The target was S-adenosylmethionine decarboxylase from Candidatus Saccharibacteria.

Target sequence: MQMEQVQALIFTIRQADTTRLDDLAYAEKTVHTLAELAGLHALESVSHQFSPQGVSVSLLLAESHATIHTWPESRGAYLSIATCRPLSEDTIETLRQAIADAFYTNTITIESAIL

Starting nanobody, numbered sequentially along its chain: EVQLVESGGGLVQPGGSLRLSCAASDYTFSTSIMGWYRQAPGKGREFVAAISRGGGTIYADSVKGRFTISRDNSKNTVYLQMNSLRAEDTAVYYCAAYNFAYYGGTYWGQGTQVTVSS

The predicted pose of the binder on its target:
């Protein structure tokens, strides 16, 4: 069988709430919830709280992955989703709204590629 | 605390329809993303549908074209219209509210049983 199409999405998050960006448990819960909203099934996660600040979370999904990396000092983060089932524009917009709510910002840019 | 109460479940024949409702007790409903999940016996909880504050919808592939999610913010209620029901749709259906403004995240209802059987 041919290799499935892969969609890569990157949400660049700016002007976000620094307390939320530096909260490992919160970031982990948020990425899990975003995966659920996208209809993606999480298998395992690894995460790390950096010193003096910043967190990284990586979720292994059944057919892909989702990650967030934060820089509270810059009030920013990158959240990426790779999936073998390209998401609809409605799904992507719902994810953007969820991210905006999660980090108290409307300054989010989205880049998407089908590979 | 947000309370979600599902209703509208029941026994229905294959090919039939049901409409589930989920009423929220909290004024923050209008700021939440609302969703439906289901859990069949012996299986994990499965995403069914979600609806954003602005009405954008997401469906699992298994229900697309058959189920319709909608919301009425004036009644703090989300609905799931289920048409062309199949035996595979038999499950407990749970309403979920995603409210990131509060550090609790996701709230779940108690569930309503849907059984599709001859």

All structures and binding effects described here were computed, and experiments would be needed to confirm them.

The first mutant changed A to R at position 50 in CDR2 and Y to R at position 98 in CDR3. In the starting template, A50 grazed target L37, while Y98 rested on target T33 and L37. Predicted affinity decreased. No reliable binding arrangement emerged, perhaps because long, charged side chains suited the surface around a leucine poorly. The template was kept.

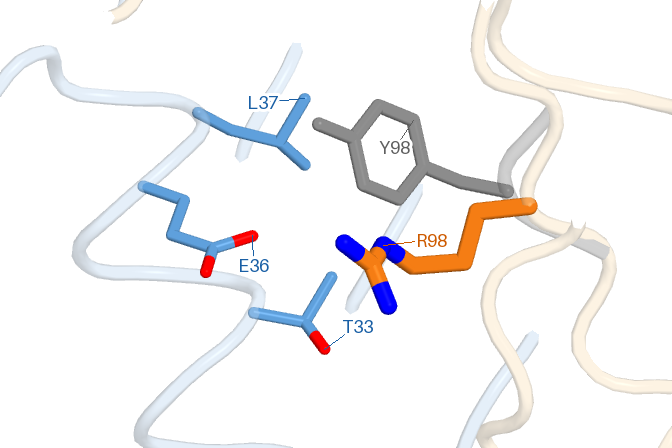
Y to R at position 98, laid onto the template's pose, with the old side chain gray, the new one orange and target T33, E36 and L37 blue. The close-ups each come from a single predicted structure, whose polar contacts are dashed; only those that persist from model to model count as bonds in the text.

Next came S to Y at position 52 and R to Y at position 53. Binder S52 had lain against target T94, and R53 had formed a salt bridge with target D101. The pair lowered predicted affinity and left the complex uncertain. Losing the charge pair and crowding CDR2 with aromatic rings were both plausible causes.

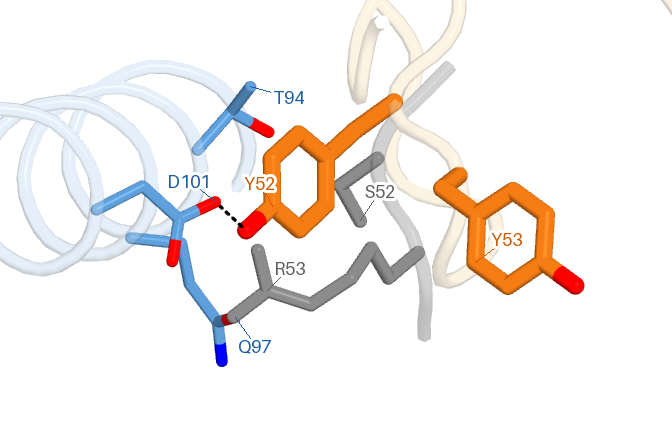
S to Y at position 52 and R to Y at position 53, with target T94, Q97 and D101.

Another mutant combined S to R at position 52, G to I at position 54 and Y to H at position 103. Binder S52 had contacted target T94, G54 had brushed Q97, and Y103 had packed against D23 and Y26, hydrogen-bonding to D23. Predicted affinity was essentially unchanged, and the template stayed. The arginine reached target E93, T94 and Q97, bonding to T94 and the D90 backbone. However, the isoleucine found no steady partner, the histidine made only faint contact, and binder G104 lost its backbone bond to target K29. Gains and losses may have cancelled.

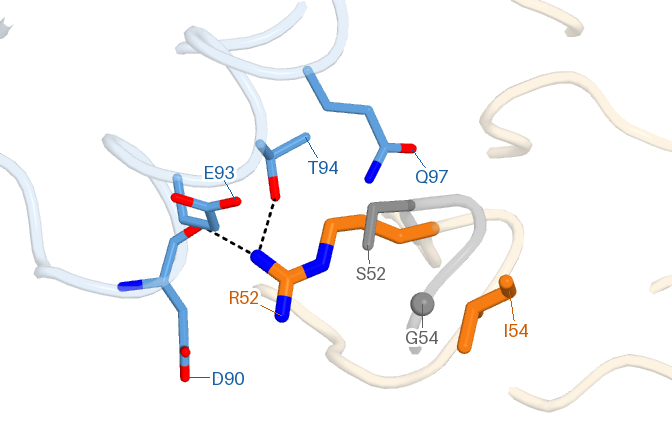
S to R at position 52 and G to I at position 54, with target D90, E93, T94 and Q97.

The changes G to N at position 56, I to L at position 58 and G to L at position 104 followed. Binder G56 had skimmed target T94, I58 had sat on T91 and T94, and the G104 backbone had bonded to K29. A decrease in predicted affinity resulted. The nanobody could not be placed reliably, so no contacts were available to explain it.

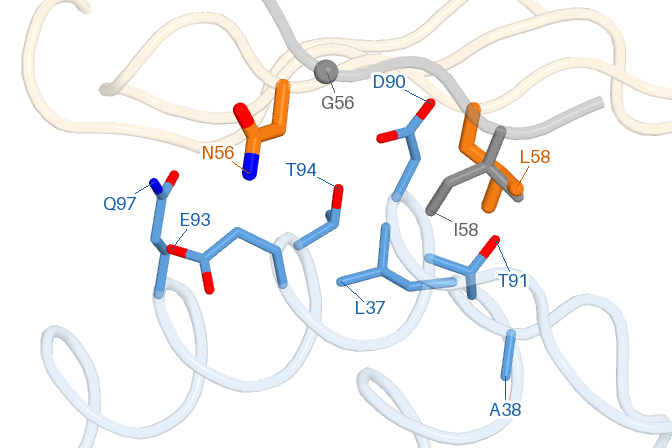
I to L at position 58 and G to N at position 56, with target residues including D90, T91 and T94.

G to Y at position 54 was paired with G to Y at position 104. The former glycine had lightly touched target Q97, and the latter had bonded to target K29. Predicted affinity fell, with no well-defined complex. Replacing glycines with large rings may have altered the loop shapes.

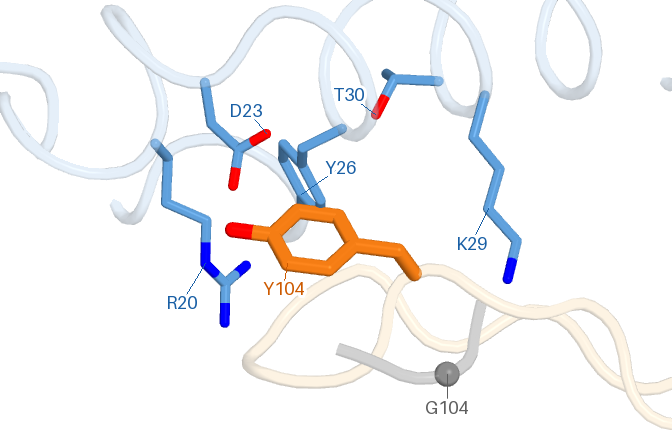
G to Y at position 104, laid onto the template's pose, near target Y26, K29 and T30.

Within CDR3, Y to N at position 98 accompanied T to Y at position 106. Binder Y98 had covered target T33 and L37, whereas T106 had only just reached T33. This mutant had lower predicted affinity and no dependable placement. The short, polar asparagine may have left the helix uncovered, although the new tyrosine could also have interfered.

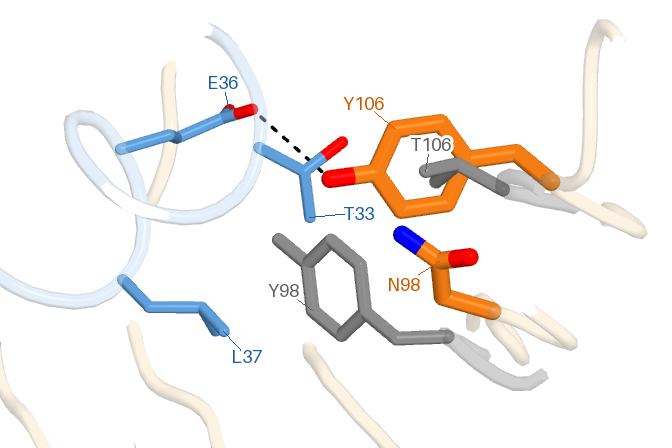
T to Y at position 106 and Y to N at position 98, with target T33, E36 and L37.

The next mutant carried R to D at position 53, T to M at position 57 and G to S at position 104. The old residues had, respectively, paired with target D101, grazed D90 and bonded to K29. Predicted affinity decreased, and the binding geometry was unresolved. An aspartate facing target D101 would be expected to turn attraction into repulsion.

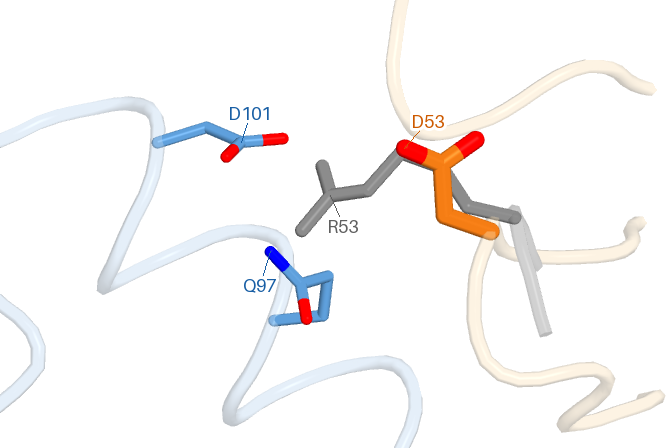
R to D at position 53, with target Q97 and D101.

R to Q at position 53 was then tried with Y to N at position 103, replacing the partner of target D101 and the ring beside target D23 and Y26. Predicted affinity dropped, and no convincing complex formed. Every mutant lacking binder R53 had now fared worse, suggesting that its positive charge mattered, though it was never changed alone.

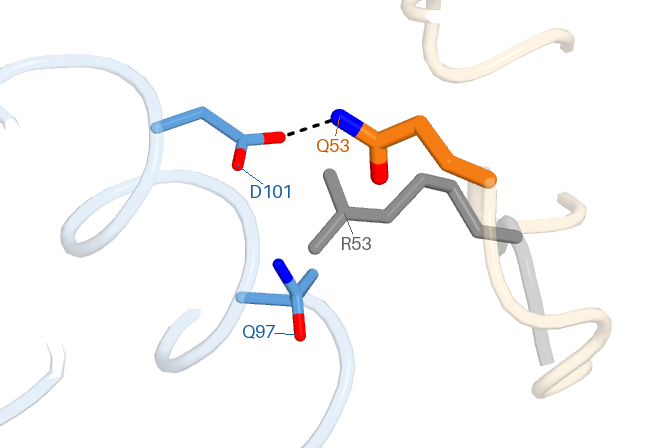
R to Q at position 53, with target Q97 and D101.

Three neighbours changed together: Y to K at position 103, G to E at position 104 and G to I at position 105. The tyrosine had engaged target D23 and Y26, binder G104 had bonded to target K29, and G105 had brushed that lysine. Predicted affinity held roughly steady, so the template remained. Neither new charged residue found a lasting contact, but the isoleucine lay across target Y26, K29, T30 and T33, possibly making up for the lost bonds.

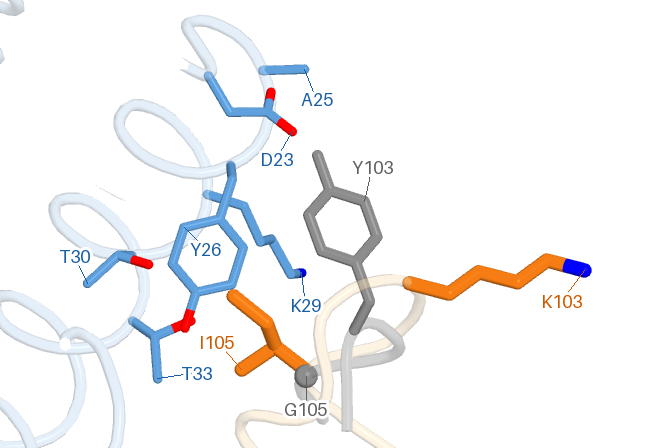
G to I at position 105 and Y to K at position 103, near target D23, Y26, K29, T30 and T33.

G to T at position 56 came with T to I at position 106. Both old residues had made only glancing contact, with target T94 and T33 respectively. Predicted affinity increased greatly. Binder T56 now rested on target D90, and I106 on T33 and E36. Binder F100 also gained target L34 and L37, although its backbone bond to R20 and some packing elsewhere were lost. Fuller coverage of the helices probably helped, but neither change could be credited alone. This mutant became the template.

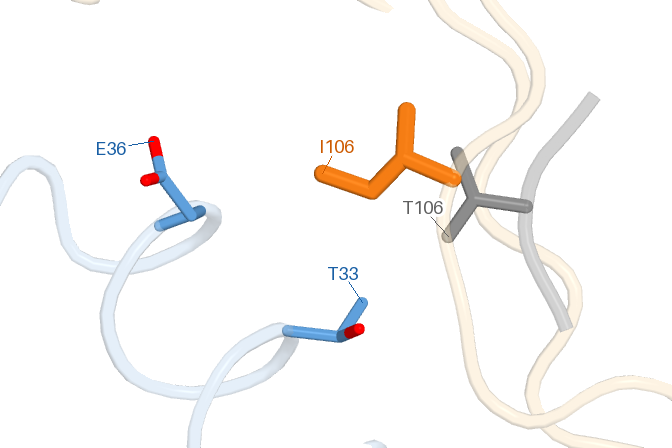
T to I at position 106, with target T33 and E36.

That template received S to A at position 52 and A to I at position 101. Binder S52 had by then been only loosely touching target T94 and Q97, and the A101 backbone had bonded to target R20 and Y104. Predicted affinity rose. The alanine remained peripheral, while the isoleucine kept the backbone bonds and added packing against target D101, a plausible source of the gain. Binder Y37 also bonded to target E36, and Y98 regained target T33. Both changes entered the template.

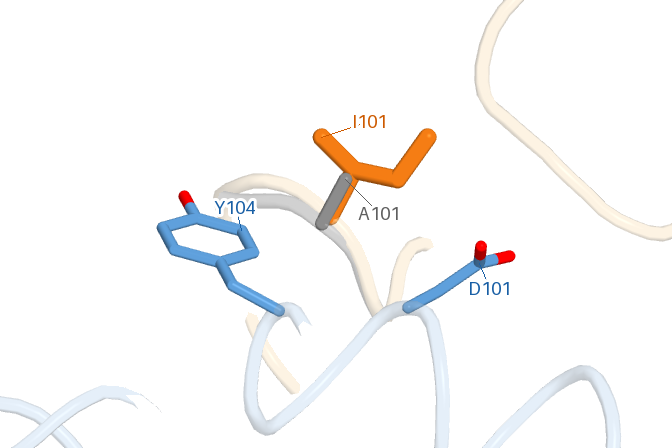
A to I at position 101, with target D101 and Y104.

The following mutant had G to P at position 104 and G to N at position 105. In the template, the G104 backbone bonded to target T33, and G105 skimmed K29 and T33. Predicted affinity decreased sharply. The proline met target Y26, K29 and T30, and the asparagine bonded to K29, but binder Y37 lost its bond to target E36 and F100 left target T30. These exchanges did not readily explain so large a decline.

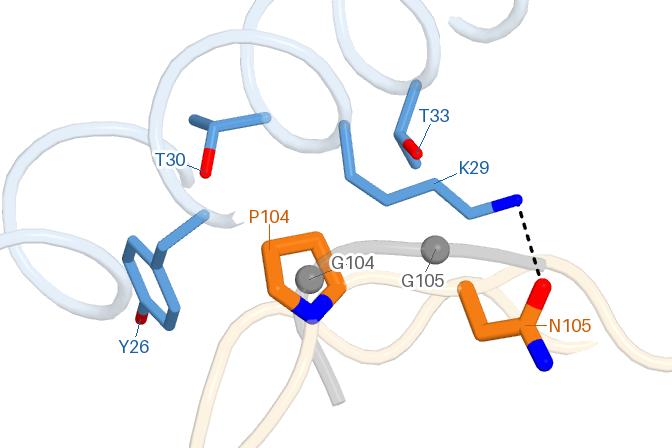
G to P at position 104 and G to N at position 105, with target Y26, K29, T30 and T33.

G to P at position 104 was also combined with A to S at position 52. The glycine had bonded to target T33, and the alanine had grazed T94 and Q97. A large decrease in predicted affinity followed. The proline packed as before, and binder G105 took over the T33 bond, but Y37 lost its bond to target E36, and F100 withdrew from target T30 and D101. Undoing part of the previous gain may have contributed.

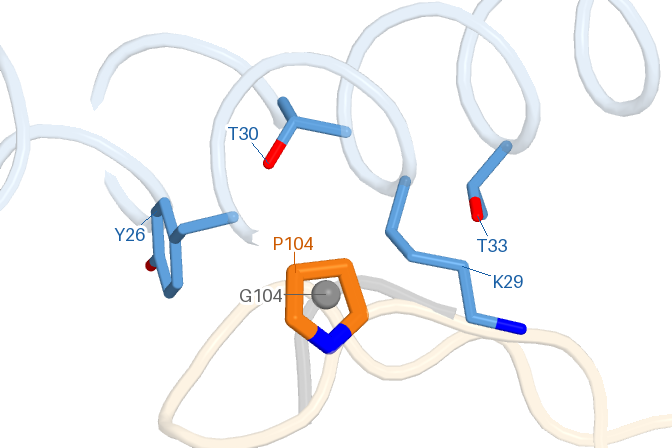
G to P at position 104, with target Y26, K29, T30 and T33.

T to V at position 56 and Y to F at position 103 each removed a hydroxyl group. The threonine had leaned on target D90, and the tyrosine on K29. Predicted affinity fell steeply. Valine still reached target D90, but phenylalanine only brushed Y26 and K29, and binder Y37 lost its bond to target E36. One or both hydroxyls may have suited these charged surroundings, although earlier mutants had tolerated losing binder Y103.

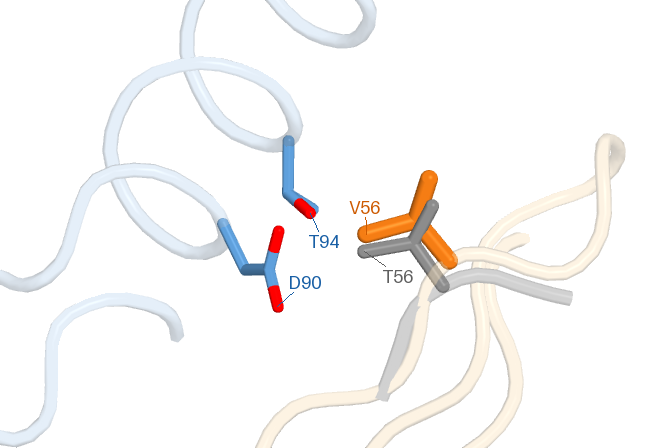
T to V at position 56, with target D90 and T94.

Next were I to L at position 58 and G to N at position 104. The isoleucine had covered target T91 and T94, and the glycine had bonded to T33. Predicted affinity was much reduced, and the complex could not be modelled with confidence. Both mutants containing L58 had behaved this way, hinting that isoleucine's branching close to the backbone fitted better, though both also changed position 104.

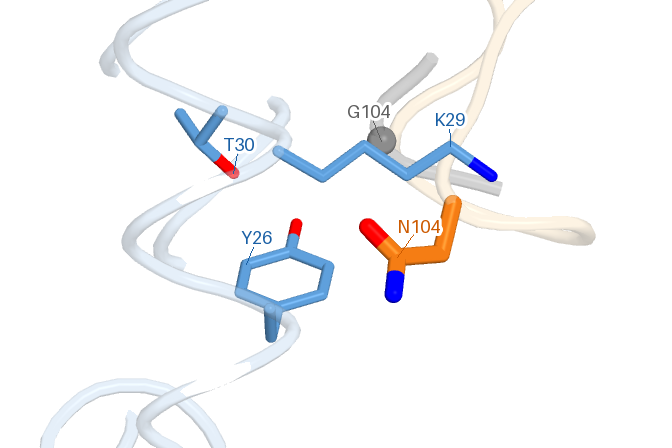
G to N at position 104, with target Y26, K29 and T30.

A further mutant joined S to Y at position 32, I to S at position 58 and G to P at position 104. Binder S32 had lacked a steady partner, I58 had contacted target T91 and T94, and G104 had bonded to T33. Predicted affinity decreased. The tyrosine stayed unengaged, and the proline again met target Y26, K29 and T30. The small serine kept target T91 but lost T94, a possible cost alongside contacts lost by binder Y37, Y98 and F100.

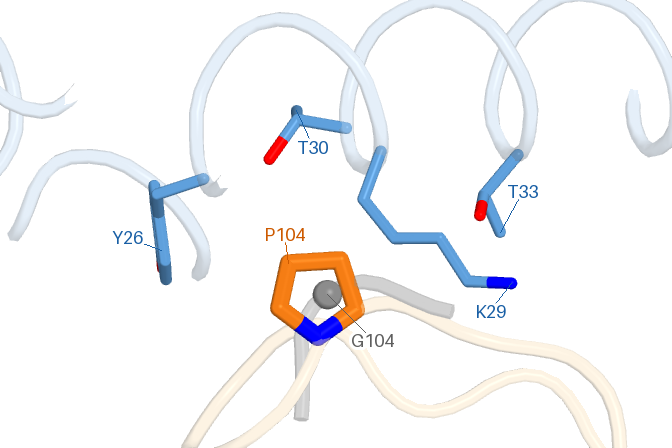
G to P at position 104, beside target Y26, K29, T30 and T33.

I to D at position 33, I to V at position 58 and Y to V at position 103 were made together. Binder I33 had rested on target L37, I58 on T91 and T94, and Y103 on K29. The loss of predicted affinity was large. The nanobody bound differently in the model, with D33 forming a salt bridge to target R20 and a hydrogen bond to target Y104. Binder V58 also met that tyrosine, while V103 lay on target Y26, T30, T33 and A102. Putting a charge into a hydrophobic contact may have disfavored the original arrangement.

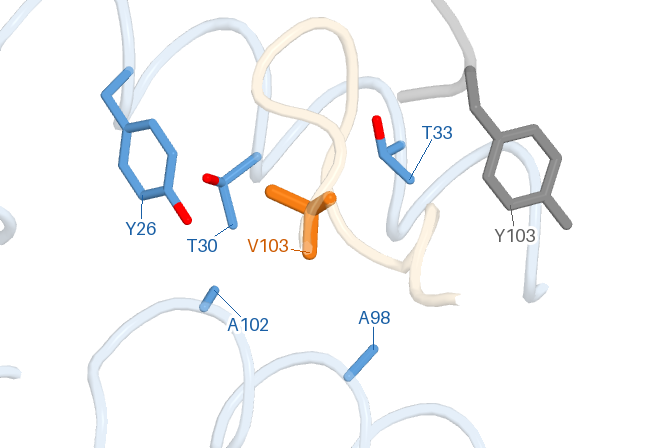
Y to V at position 103, with the old binder laid onto the new pose, near target Y26, T30, T33, A98 and A102.

I to N at position 58 was coupled with Y to M at position 102. The isoleucine had packed against target T91 and T94, and the tyrosine had just touched R20 and Y26. Predicted affinity decreased greatly. The asparagine contacted target D90 and hydrogen-bonded to both threonines, the methionine merely grazed R20, and binder F100 lost target L34 and L37. Polar groups must shed water to form such bonds, which may have made them poor compensation for hydrophobic packing.

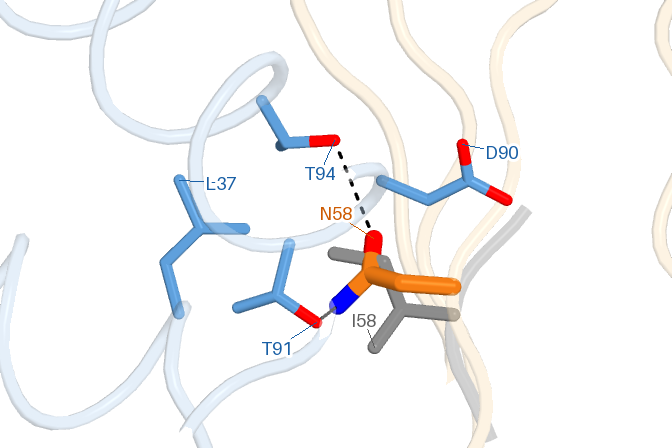
I to N at position 58, with target L37, D90, T91 and T94.

Another CDR3 mutant combined Y to H at position 98, Y to N at position 102 and G to P at position 104. Binder Y98 had lain on target T33 and L37, Y102 had brushed R20 and Y26, and G104 had bonded to T33. Predicted affinity increased, and all three changes were kept. Histidine preserved the ring's contacts, asparagine hydrogen-bonded to target R20 and Y104, and proline covered target Y26, K29 and T30. Binder G105 took over the T33 bond, while Y37 lost its earlier bond to target E36 and F100 left target T30 and D101. Because the same proline had appeared in three poorer mutants, the gain probably depended on one or both of its companions.

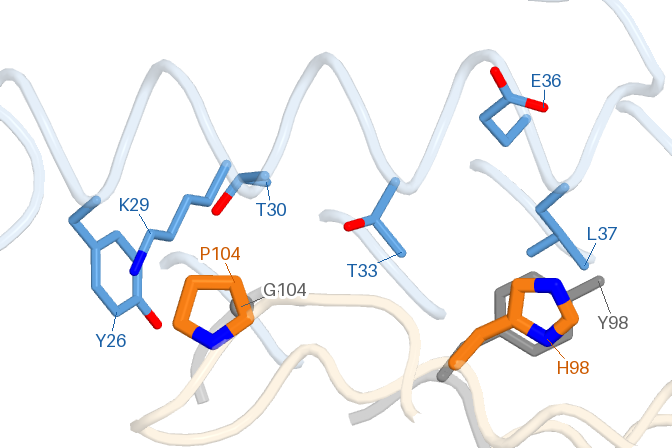
G to P at position 104 and Y to H at position 98, with target Y26, K29, T30, T33, E36 and L37.

This mutant was the best design overall, with a confidently modelled interface and far higher predicted affinity than the starting nanobody. It carried A52, T56, H98, I101, N102, P104 and I106 in place of the original residues.

Final sequence: EVQLVESGGGLVQPGGSLRLSCAASDYTFSTSIMGWYRQAPGKGREFVAAIARGGTTIYADSVKGRFTISRDNSKNTVYLQMNSLRAEDTAVYYCAAHNFINYPGIYWGQGTQVTVSS

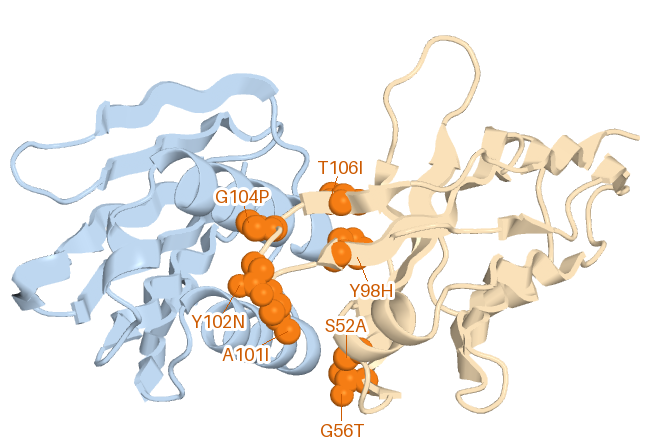
The final complex, with the target pale blue, the binder pale orange and the side chains that differed from the start as orange spheres.

Taken together, the predictions favored hydrophobic packing on the target's helices, supported by well-placed polar groups. The aromatic F100 of the binder lay among target T33, L34, L37, A98 and A102, with binder I33 and a ring at position 98 also covering L37. Branched side chains suited the surrounding sites: isoleucine at position 58 against target T91 and T94, at 101 against D101 and at 106 against T33 and E36, and threonine at 56 against D90. In the framework, F47 met target G39, and Y37 bonded to the backbone of target E36. The favored polar partners were arginine at position 53 for target D101 and asparagine at 102 for target R20 and Y104.

The predictions disfavored mutants that removed binder R53, replaced I58, put a charge at position 33 or gave up the ring at 98, and they favored proline at 104 only in the company of H98 and N102. Since every mutant carried several changes, these preferences remained inferences. Added hydrogen bonds did not by themselves ensure higher predicted affinity, and the favored designs gained their contacts while keeping the packing around target L37 intact.